The target is the DUF7320 domain-containing protein from Tevenvirinae, a group of bacteriophages; the chain used here may be one domain of it. The binder is a nanobody, numbered sequentially along the chain shown. Structures and changes in affinity alike, whether up, down or flat, are calculated, not measured.

Target sequence: MISDKKFKQEEFVGLCKDFAQACANKKPGSQVTLKQDPLVNGVIVTISYNGKQSHVSLTLTRDGSVKMETILGYV

Starting nanobody: QVQLVESGGGSVQAGGSLRLSCAASGNISSFFTMGWFRQAPGKEREGVAALIVLSGRTYYADSVKGRFTVSLDNAKNTVYLQMNSLKPEDTALYYCAAAREEPVNLGPLNNKYDYWGQGTQVTVSA

Backbone model:
């Protein structure tokens, strides 16, 4: 969970872009992309650095909360 | 394979209106961004209007703000460009485009689009 705050769809997408930008700032030289999650109302942020990738799934739940899950891998 | 087919182009006098349609053969909810681009003879292709599919948030080039509206009909798998108050400088070949990803350092108008239509001509006479 990024926050206890409840989010609307546009706010959620903005949060995902802010999160992705923060990832890019933390690791100069990385490539960070966003795409829609095919399974849920969510966004997958992919961080590519030194030929390795990691993925963060952000999901907007029906009650408006945001769920964040990292897939263990290279960062 | 996704196909994008534009329609609605034509000739109008300055001050007129046209509505472009872009029908997608696949489910548009699989795209992150969709948008409209245009290219006039001898010029570089430029972004006109785009939206983020998940939120419906829209982005416009300064030259078309207040005159053009991009919108999405999920039920019809179709993106529209409503063009009002048309000017001769809007004359161009208009393309629909779609992308599955967006690099965070680019906005929807400057994204790298993977899928393109064949284009529809818009001609605006003085």
């Amino acid at each position: 969970m990024i926050s206890d705050k409840k989010f609307k769809q546009e706010e959620f997408v903005g949060l995902c872009k802010d999160f992705a930008q923060a990832c890019a700032n933390k690791k100069p030289g990385s490539q960070v992309t966003l795409k829609q999650d095919p399974l849920v109302n969510g966004v997958i942020v992919t961080i590519s650095y030194n030929g390795k990738q990691s993925h963060v799934s952000l999901t907007l739940t029906r009650d408006g909360s945001v769920k964040m899950e990292t897939i263990l891998g290279y960062v | 394979q996704v196909q994008l087919v534009e329609s609605g182009g034509g000739s109008v006098q300055a001050g007129g209106s046209l509505r472009l349609s872009c029908a997608a053969s696949g489910n548009i909810s699989s795209f992150f961004t969709m948008g409209w681009f245009r290219q006039a003879p001898g010029k570089e292709r430029e972004g006109v209007a785009a939206l983020i599919v998940l939120s419906g948030r829209t982005y416009y080039a300064d030259s078309v703000k207040g005159r053009f509206t991009v919108s999405l009909d999920n039920a019809k798998n179709t993106v529209y460009l409503q063009m009002n108050s048309l000017k001769p400088e809007d004359t161009a070949l208009y393309y629909c485009a779609a992308a599955r990803e967006e690099p965070v350092n680019l906005g929807p108008l400057n994204n790298k689009y993977d899928y393109w239509g064949q284009g529809t001509q818009v001609t605006v006479s003085a």

The site on the target combines a helix (Gln9 to Ala24) with a neighboring strand (Gln31 to Gln36), plus nearby loops. It mixes hydrophobic residues such as Val13, Ala20, Val32 and Leu34 with the positive charges of Lys17 and Lys35. In the starting model, the binder's Phe32 (CDR1) lies against target Leu34, Lys35 and Gln36. Its Leu54 (CDR2) meets Val13 and Gln36, and its backbone hydrogen-bonds to Gln9. In CDR3, Glu102 forms a salt bridge with Lys17, while Val104 sits against Ala20, Gln21, Val32 and Leu34. This design is the first incumbent.

## Round 1: Leu54 to Ile

What happens when the CDR2 leucine facing target Val13 and Gln36 is replaced by its branched isomer? Predicted affinity falls, and the incumbent stays. Ile54 keeps the backbone hydrogen bond to Gln9 and the contact with Gln36, but it exchanges Val13 for Asn41. The likely cost is a hydrophobic neighbor given up for a polar one.

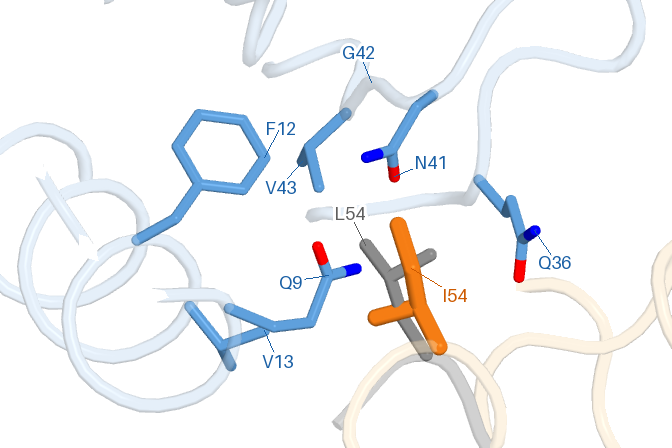
Close-up of the binder's Leu54 to Ile, old side chain gray and new one orange, with target Gln9, Phe12, Val13, Gln36, Asn41, Gly42 and Val43 in blue. Dashes in these pictures mark polar contacts in a single prediction; a bond that most other predictions lack is treated as absent in the text.

## Round 2: Phe32 to Arg and Val104 to Leu

Can CDR1 take a positive charge beside target Lys35 while Val104, against the helix and strand, becomes a longer leucine? The pair is predicted to be strongly harmful, so the incumbent stays. The model finds no trustworthy placement for the variant, so there are no new contacts to compare. Arg32 would bring a positive charge near Lys35, a plausible source of trouble, but the two mutations are not separated.

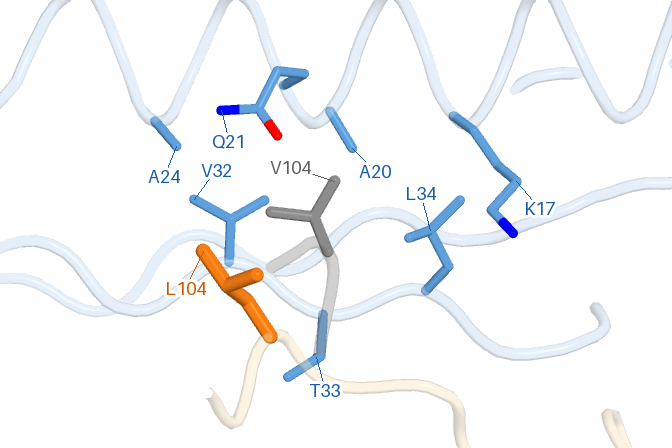
Close-up of Val104 to Leu, the variant laid onto the earlier design's pose, with target Lys17, Ala20, Gln21, Ala24, Val32, Thr33 and Leu34.

## Round 3: Ile52 to Glu, Arg100 to Tyr and Asn105 to Arg

Ile52 (CDR2) rests on target Val13 and Lys17, Arg100 (CDR3) makes only light contact with the strand, and Asn105 (CDR3) has no steady partner. What do these three mutations do together? Predicted affinity rises, and the triple mutant becomes the incumbent. Glu52 forms a salt bridge with Lys17. Arg105's side chain hydrogen-bonds to the backbone of Ala24, Lys27 and Ser30, and also to Ser30 itself. Tyr100 touches the strand as lightly as before. Elsewhere, Phe31 gains a backbone hydrogen bond to Gln36, while Val104 loses Leu34. The new polar contacts probably help, though the shares cannot be divided.

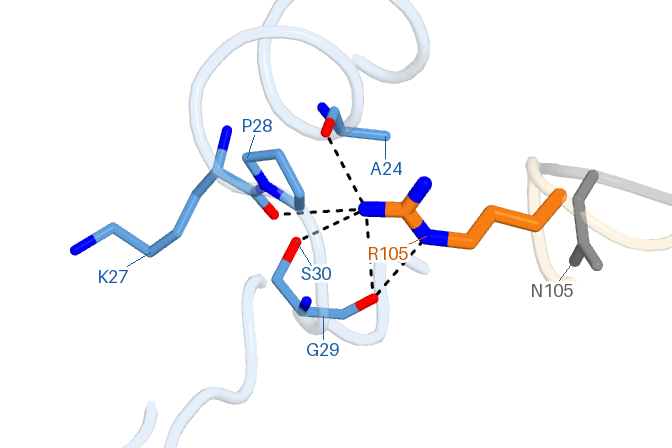
Close-up of Asn105 to Arg with target Ala24, Lys27, Pro28, Gly29 and Ser30.

## Round 4: Tyr100 to Phe and Arg105 to Pro

Does the incumbent need the hydroxyl of Tyr100 and the long, charged side chain of Arg105? The double mutant underperforms in silico and is not kept. Phe100 still grazes target Leu34 and Lys35, whereas Pro105 loses every hydrogen bond to the 24–30 region and only brushes Gln21. Proline's side chain cannot hydrogen-bond, which may explain the loss, with the caveat that two positions changed.

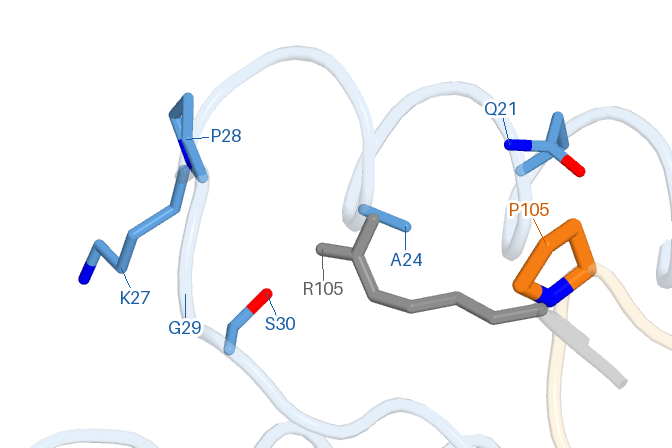
Close-up of Arg105 to Pro with target Gln21, Ala24, Lys27, Pro28, Gly29 and Ser30.

## Round 5: Glu101 to Tyr

Glu101 (CDR3) lies against target Thr33 and Lys35. Will an aromatic ring serve as well there? It is predicted to destabilize the complex severely, and the incumbent stays. Tyr101 touches the same two residues, so the contacts alone do not account for the drop. One inference is charge: glutamate's negative charge suits Lys35, and tyrosine has none to offer.

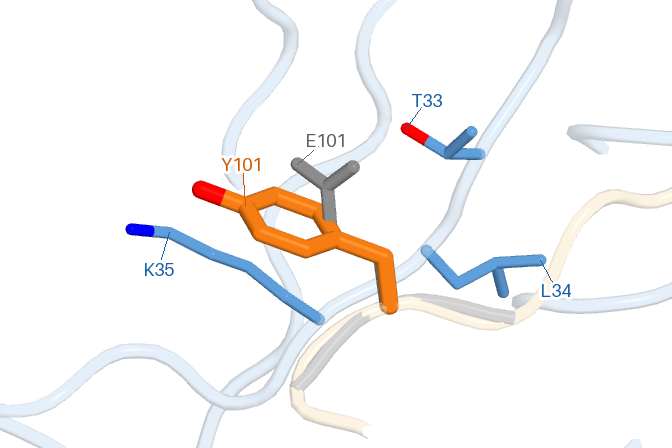
Close-up of Glu101 to Tyr with target Thr33, Leu34 and Lys35.

## Round 6: Tyr59 to Glu and Arg105 to Leu

Tyr59 (CDR2) hydrogen-bonds to target Lys17, and Arg105 holds the 24–30 region. What if one becomes acidic and the other hydrophobic? A large predicted loss follows, and the incumbent is retained. Glu59 has no steady contact, and Leu105 only skims Gln21. Glu52 also stops resting on Lys17. Arg57 gains a salt bridge with Glu10 and Val104 regains Leu34, yet neither makes up the difference. Leucine's nonpolar side chain cannot replace arginine's hydrogen bonds, a probable part of the cost.

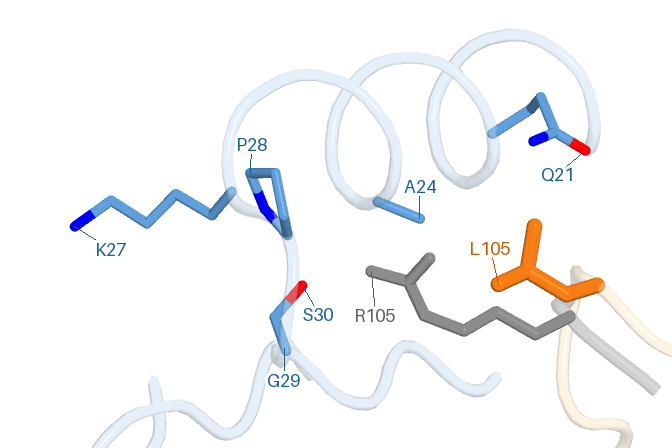
Close-up of Arg105 to Leu with target Gln21, Ala24, Lys27, Pro28, Gly29 and Ser30.

## Round 7: Glu52 to Leu and Val104 to Ile

Is it worth removing the salt bridge between Glu52 and target Lys17 while making residue 104 slightly larger? The pair outperforms the incumbent in silico and replaces it. Leu52 touches Val13 and Lys17 only lightly, and Leu54 loses some contact with Gln9. Ile104, however, keeps its backbone hydrogen bond to Val32 and its earlier neighbors, and adds Lys17 and Leu34. Isoleucine's extra bulk may fill this largely hydrophobic spot better, although the pair was tested only together.

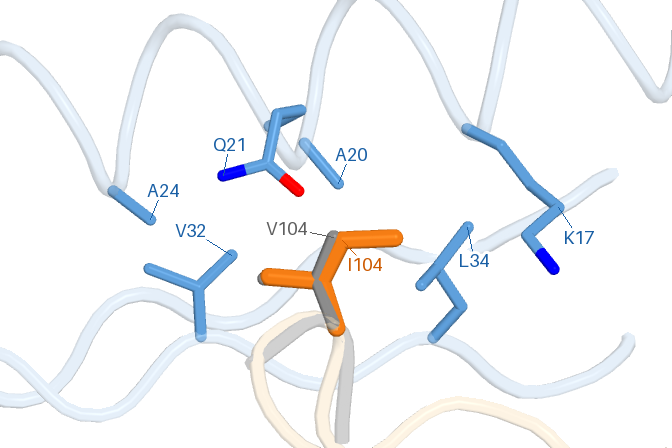
Close-up of Val104 to Ile with target Lys17, Ala20, Gln21, Ala24, Val32 and Leu34.

## Round 8: Pro103 to Asp

Pro103 (CDR3) leans on target Thr33. What does a small acidic residue do there? It is predicted to stabilize the complex, and Asp103 joins the incumbent. The contact with Thr33 gives way to a hydrogen bond with Gln31. A polar side chain probably suits polar Gln31 better than proline does, and here the gain belongs to a single mutation.

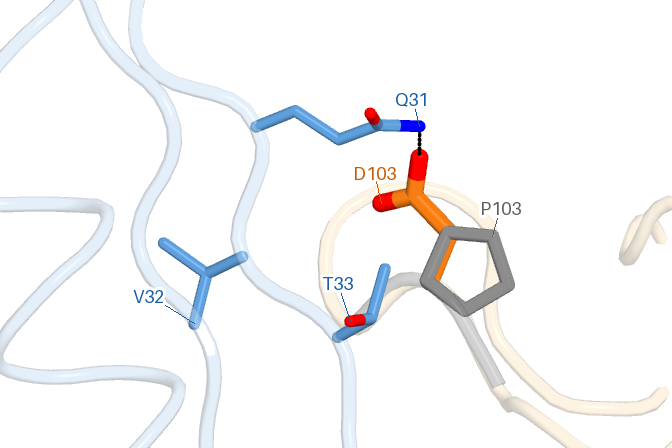
Close-up of Pro103 to Asp with target Gln31, Val32 and Thr33.

## Round 9: Phe32 to Tyr, Leu54 to Pro and Asp103 to Glu

Phe32 now lies against target Leu34, Lys35 and Val43. Can it gain a hydroxyl while Leu54 becomes proline and Asp103 grows by one carbon? Predicted affinity falls steeply, leaving the incumbent in place. The whole binder shifts on the target: Tyr32 only grazes Lys35, Pro54 and Glu103 have no steady partners, and Tyr59 loses Lys17. Proline offers less hydrophobic bulk than leucine, which may contribute, but no single mutation can be blamed.

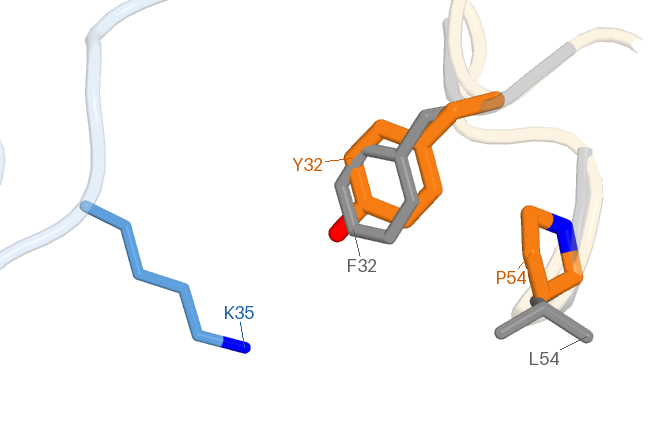
Close-up of Leu54 to Pro and Phe32 to Tyr, the old binder laid onto the new pose, with target Lys35.

## Round 10: Asp103 to Pro and Arg105 to Asn

What if both CDR3 positions return to their starting residues? The reversal is predicted to be very harmful, so the incumbent stands. Pro103 goes back to Thr33 and gives up the hydrogen bond to Gln31; Asn105 makes no steady contact with the target. Asparagine is shorter than arginine and uncharged, so it probably cannot replace those hydrogen bonds, though both positions changed at once.

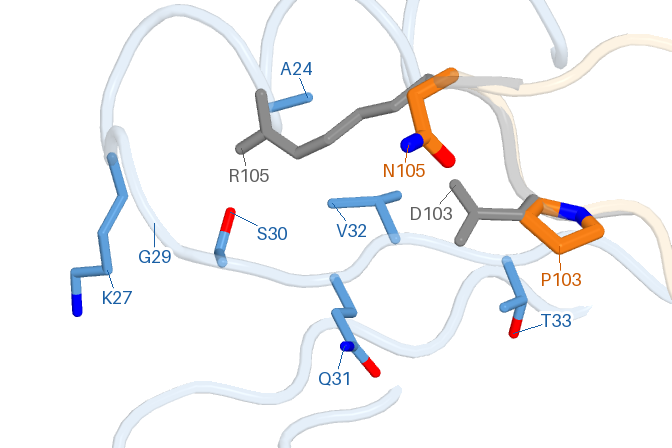
Close-up of Arg105 to Asn and Asp103 to Pro with target Ala24, Lys27, Gly29, Ser30, Gln31, Val32 and Thr33.

## Round 11: Tyr100 to His

Tyr100 sits at the edge of the strand, in light contact with target Leu34, Lys35 and Gln36. Does it matter if a smaller ring takes its place? The mutation is predicted to be harmless, with affinity essentially unchanged, and the incumbent is kept. His100 still brushes Leu34 and Lys35. A side chain with so little contact probably has little to lose.

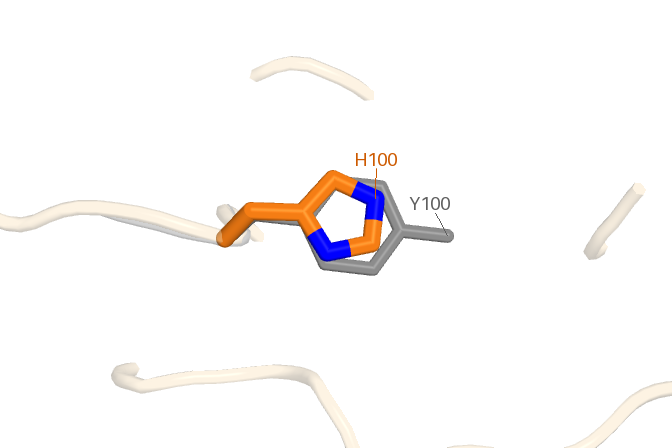
Close-up of Tyr100 to His, with no target residue near enough to be drawn.

## Round 12: Ser29 to Ala, Phe32 to Tyr and Leu52 to Ile

How does the incumbent respond when Ser29 (CDR1) loses its hydroxyl, Phe32 gains one, and Leu52 becomes isoleucine? Predicted affinity holds level, and the incumbent remains. Ala29 keeps the hydrogen bond to target Gln36, which comes from the backbone. Tyr32 keeps Leu34, Lys35 and Val43, and Ile52 still touches Val13 lightly. Tyrosine preserves the aromatic ring, which may be why the change is tolerated here.

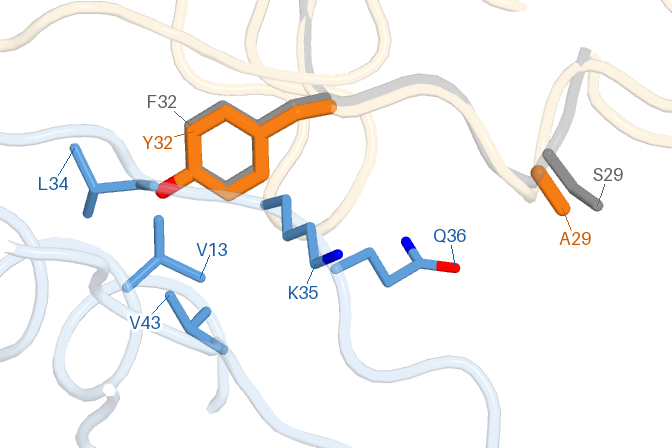
Close-up of Phe32 to Tyr and Ser29 to Ala with target Val13, Leu34, Lys35, Gln36 and Val43.

## Round 13: Phe31 to Arg, Leu54 to His and Glu102 to Tyr

Phe31 (CDR1) hydrogen-bonds to target Gln36 through its backbone, Leu54 meets Val13 and Gln36, and Glu102 pairs with Lys17. Can all three be replaced? The set is predicted to destabilize the complex badly, and the incumbent stays. No reliable placement emerges, so the new contacts are unknown. Losing the negative charge opposite Lys17 is one plausible cause among three mutations.

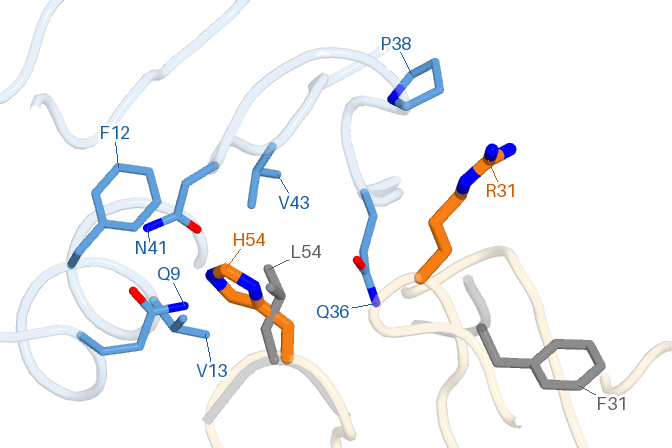
Close-up of Leu54 to His and Phe31 to Arg, the variant laid onto the earlier design's pose, with target Gln9, Phe12, Val13, Gln36, Pro38, Asn41 and Val43.

## Round 14: Ser29 to Leu and Phe32 to Leu

Will two leucines in CDR1 suit the strand? A large predicted loss is the answer, and the incumbent is unchanged. Leu29 retains the backbone hydrogen bond to target Gln36, while Leu32 keeps Leu34 and Lys35 but no longer reaches Val43. Leucine is smaller than phenylalanine and not aromatic, which may weaken this patch; the bulk added at position 29 could also contribute.

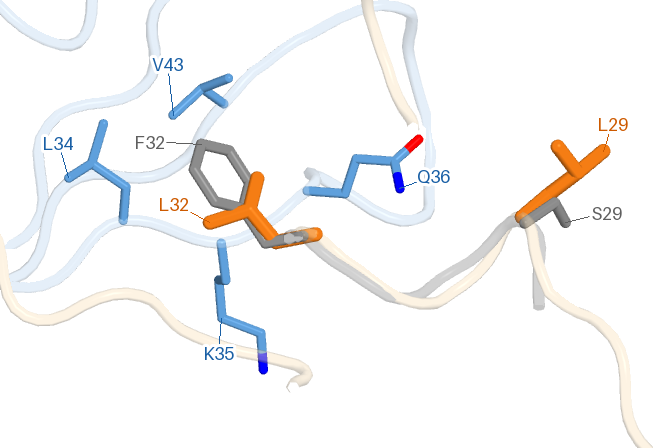
Close-up of Phe32 to Leu and Ser29 to Leu with target Leu34, Lys35, Gln36 and Val43.

## Round 15: Ser30 to Asn and Val53 to Thr

Ser30 (CDR1) and Val53 (CDR2) both touch target Gln36 lightly. Do more polar contacts there add anything? Predicted affinity shows no real change, and the incumbent is kept. Asn30 behaves like serine, while Thr53 gains a hydrogen bond to Gln36. Polar groups can also hydrogen-bond with water, so the extra bond may bring little net benefit.

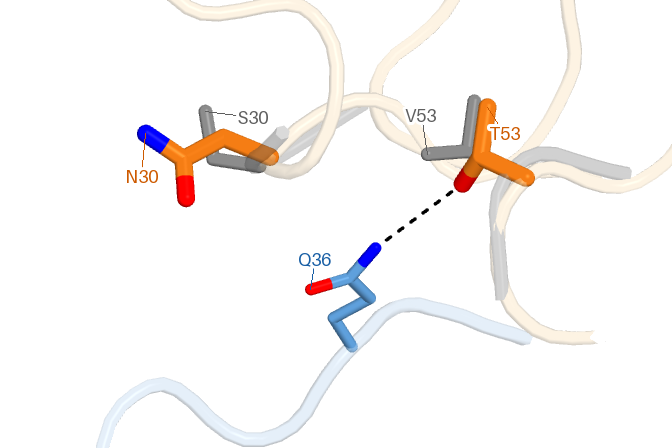
Close-up of Val53 to Thr and Ser30 to Asn with target Gln36.

## Round 16: Leu54 to Tyr, Glu102 to His and Ile104 to Leu

What follows when Leu54 becomes aromatic, Glu102 gives up its acid, and Ile104 becomes its isomer? The trio underperforms the incumbent by a wide margin in silico and is dropped. The model again gives no dependable placement. Histidine lacks the negative charge that pairs with target Lys17, a possible factor that this combination cannot isolate.

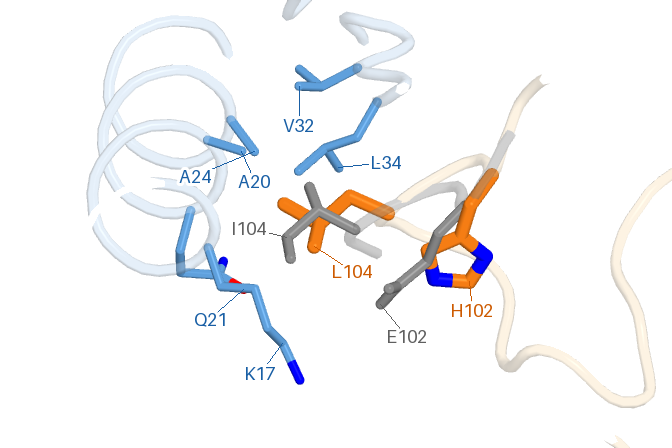
Close-up of Ile104 to Leu and Glu102 to His with target Lys17, Ala20, Gln21, Ala24, Val32 and Leu34.

## Round 17: Ser30 to Glu, Phe32 to Leu and Glu102 to Asp

Can Glu102 be shortened without losing its charge, while Ser30 turns acidic and Phe32 becomes leucine? Predicted affinity drops heavily, and the incumbent stays. Asp102 keeps both the salt bridge to target Lys17 and the backbone hydrogen bond to Leu34, and Glu30 still only skims Gln36. Leu32 is left with Leu34 alone. Hydrogen bonds from Phe31, Leu54 and Tyr59 disappear, though Asp103 gains contact with Thr33. The smaller, non-aromatic Leu32 may be part of the problem.

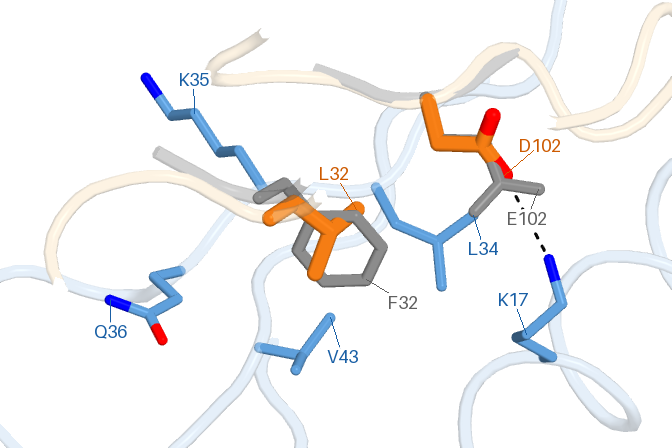
Close-up of Glu102 to Asp and Phe32 to Leu with target Lys17, Leu34, Lys35, Gln36 and Val43.

## Round 18: Arg57 to Asn, Ile104 to Phe and Arg105 to Asn

Arg57 (CDR2) lightly touches target Glu10 and Gly14. What if it is shortened, Ile104 becomes aromatic, and Arg105 becomes asparagine? The combination is predicted to be severely harmful and is not adopted. Phe104 reaches the same residues as Ile104. Asn57 has no steady partner, and Asn105 hydrogen-bonds to the backbone of Val32 instead of the 24–30 region. Glu101 gains a hydrogen bond to Thr33, but Tyr59 loses Lys17. Asparagine's shorter, uncharged side chain is a likely contributor, not a proven one.

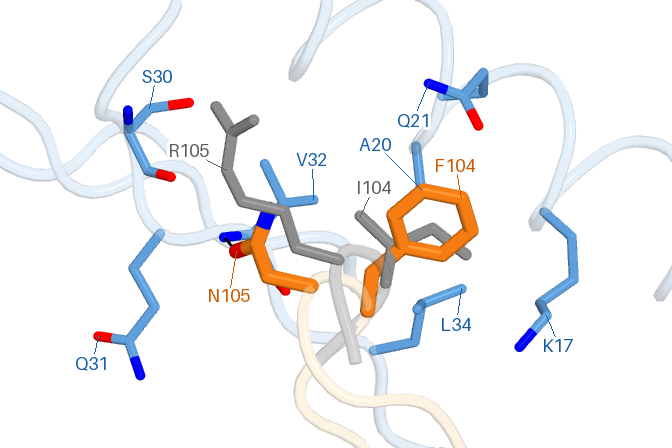
Close-up of Ile104 to Phe and Arg105 to Asn with target Lys17, Ala20, Gln21, Ser30, Gln31, Val32 and Leu34.

## Round 19: Phe32 to Val, Val53 to Ser and Asp103 to Glu

Do a small hydrophobic residue at 32, a serine at 53 and a longer acid at 103 suit the site? Another large loss is predicted, and the incumbent stays. Val32 touches only target Lys35, and Ser53 has no steady contact. Glu103 keeps the hydrogen bond to Gln31 and adds contact with Thr33. Backbone hydrogen bonds from Phe31 and Leu54 vanish, and Ile104 loses Leu34. Valine's small, non-aromatic side chain probably covers less of the strand, though the three effects remain mixed.

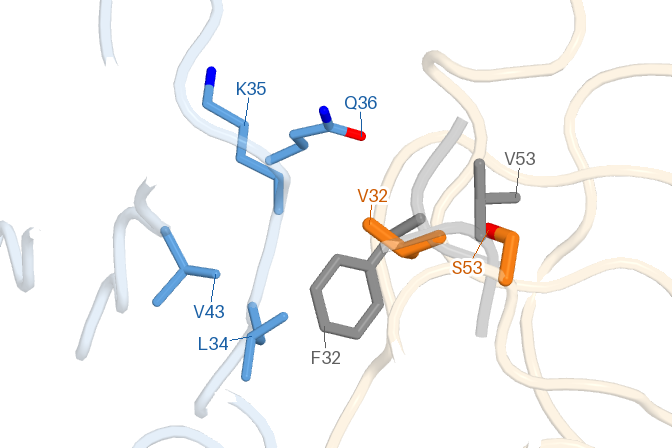
Close-up of Phe32 to Val and Val53 to Ser with target Leu34, Lys35, Gln36 and Val43.

## What this target wants from a binder

The best design overall is the one established in round 8. It differs from the start by Ile52 to Leu, Arg100 to Tyr, Pro103 to Asp, Val104 to Ile and Asn105 to Arg, and its predicted affinity is far higher.

Final nanobody: QVQLVESGGGSVQAGGSLRLSCAASGNISSFFTMGWFRQAPGKEREGVAALLVLSGRTYYADSVKGRFTVSLDNAKNTVYLQMNSLKPEDTALYYCAAAYEEDIRLGPLNNKYDYWGQGTQVTVSA

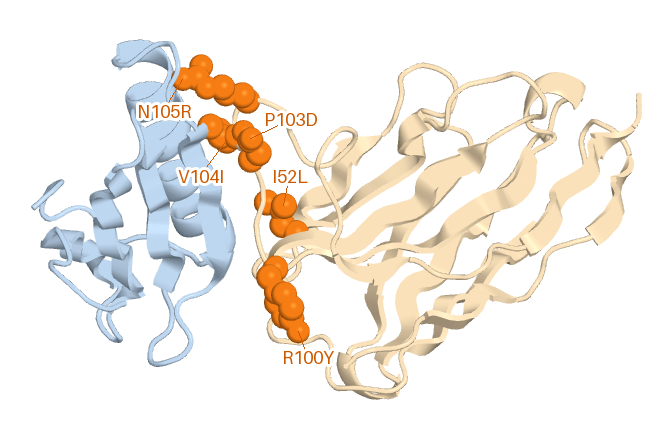
The whole final complex, target pale blue and binder pale orange, with the side chains that differ from the start as orange spheres.

The predictions favor a binder whose CDR3 matches the target's strand and helix with both charge and shape. Acids suit positions 101 and 102, near target Lys35 and Lys17. The case for Glu101 over tyrosine rests on a single mutation; at 102, tyrosine, histidine and even aspartate appear only in losing combinations. Asp103, facing Gln31, is a clear predicted gain over proline, while glutamate there appears only in losing sets. Position 104 wants a hydrophobic side chain against Ala20, Val32 and Leu34. Isoleucine is the favored choice, but its gain came alongside another mutation. Arg105 appears valuable for its hydrogen bonds around Ala24 to Ser30: proline, leucine and asparagine all accompany losses, though never alone.

In CDR2, Leu54 is favored against Val13, since even isoleucine alone is predicted to be worse. Tyr59, which bonds to Lys17, is best kept, though its only replacement was tested in a pair. In CDR1, position 32 seems to want an aromatic ring. Tyrosine is tolerated in one combination, while leucine, valine and arginine occur only in losing ones.

Other positions are more forgiving. His100 is predicted to be neutral, as are Ala29, Ile52, Asn30 and Thr53 in their combinations. What the predictions advise against is removing the acids near the lysines, shrinking the aromatic residue at 32, or giving up Arg105's hydrogen bonds. An added contact is no guarantee either: several losing variants gained one.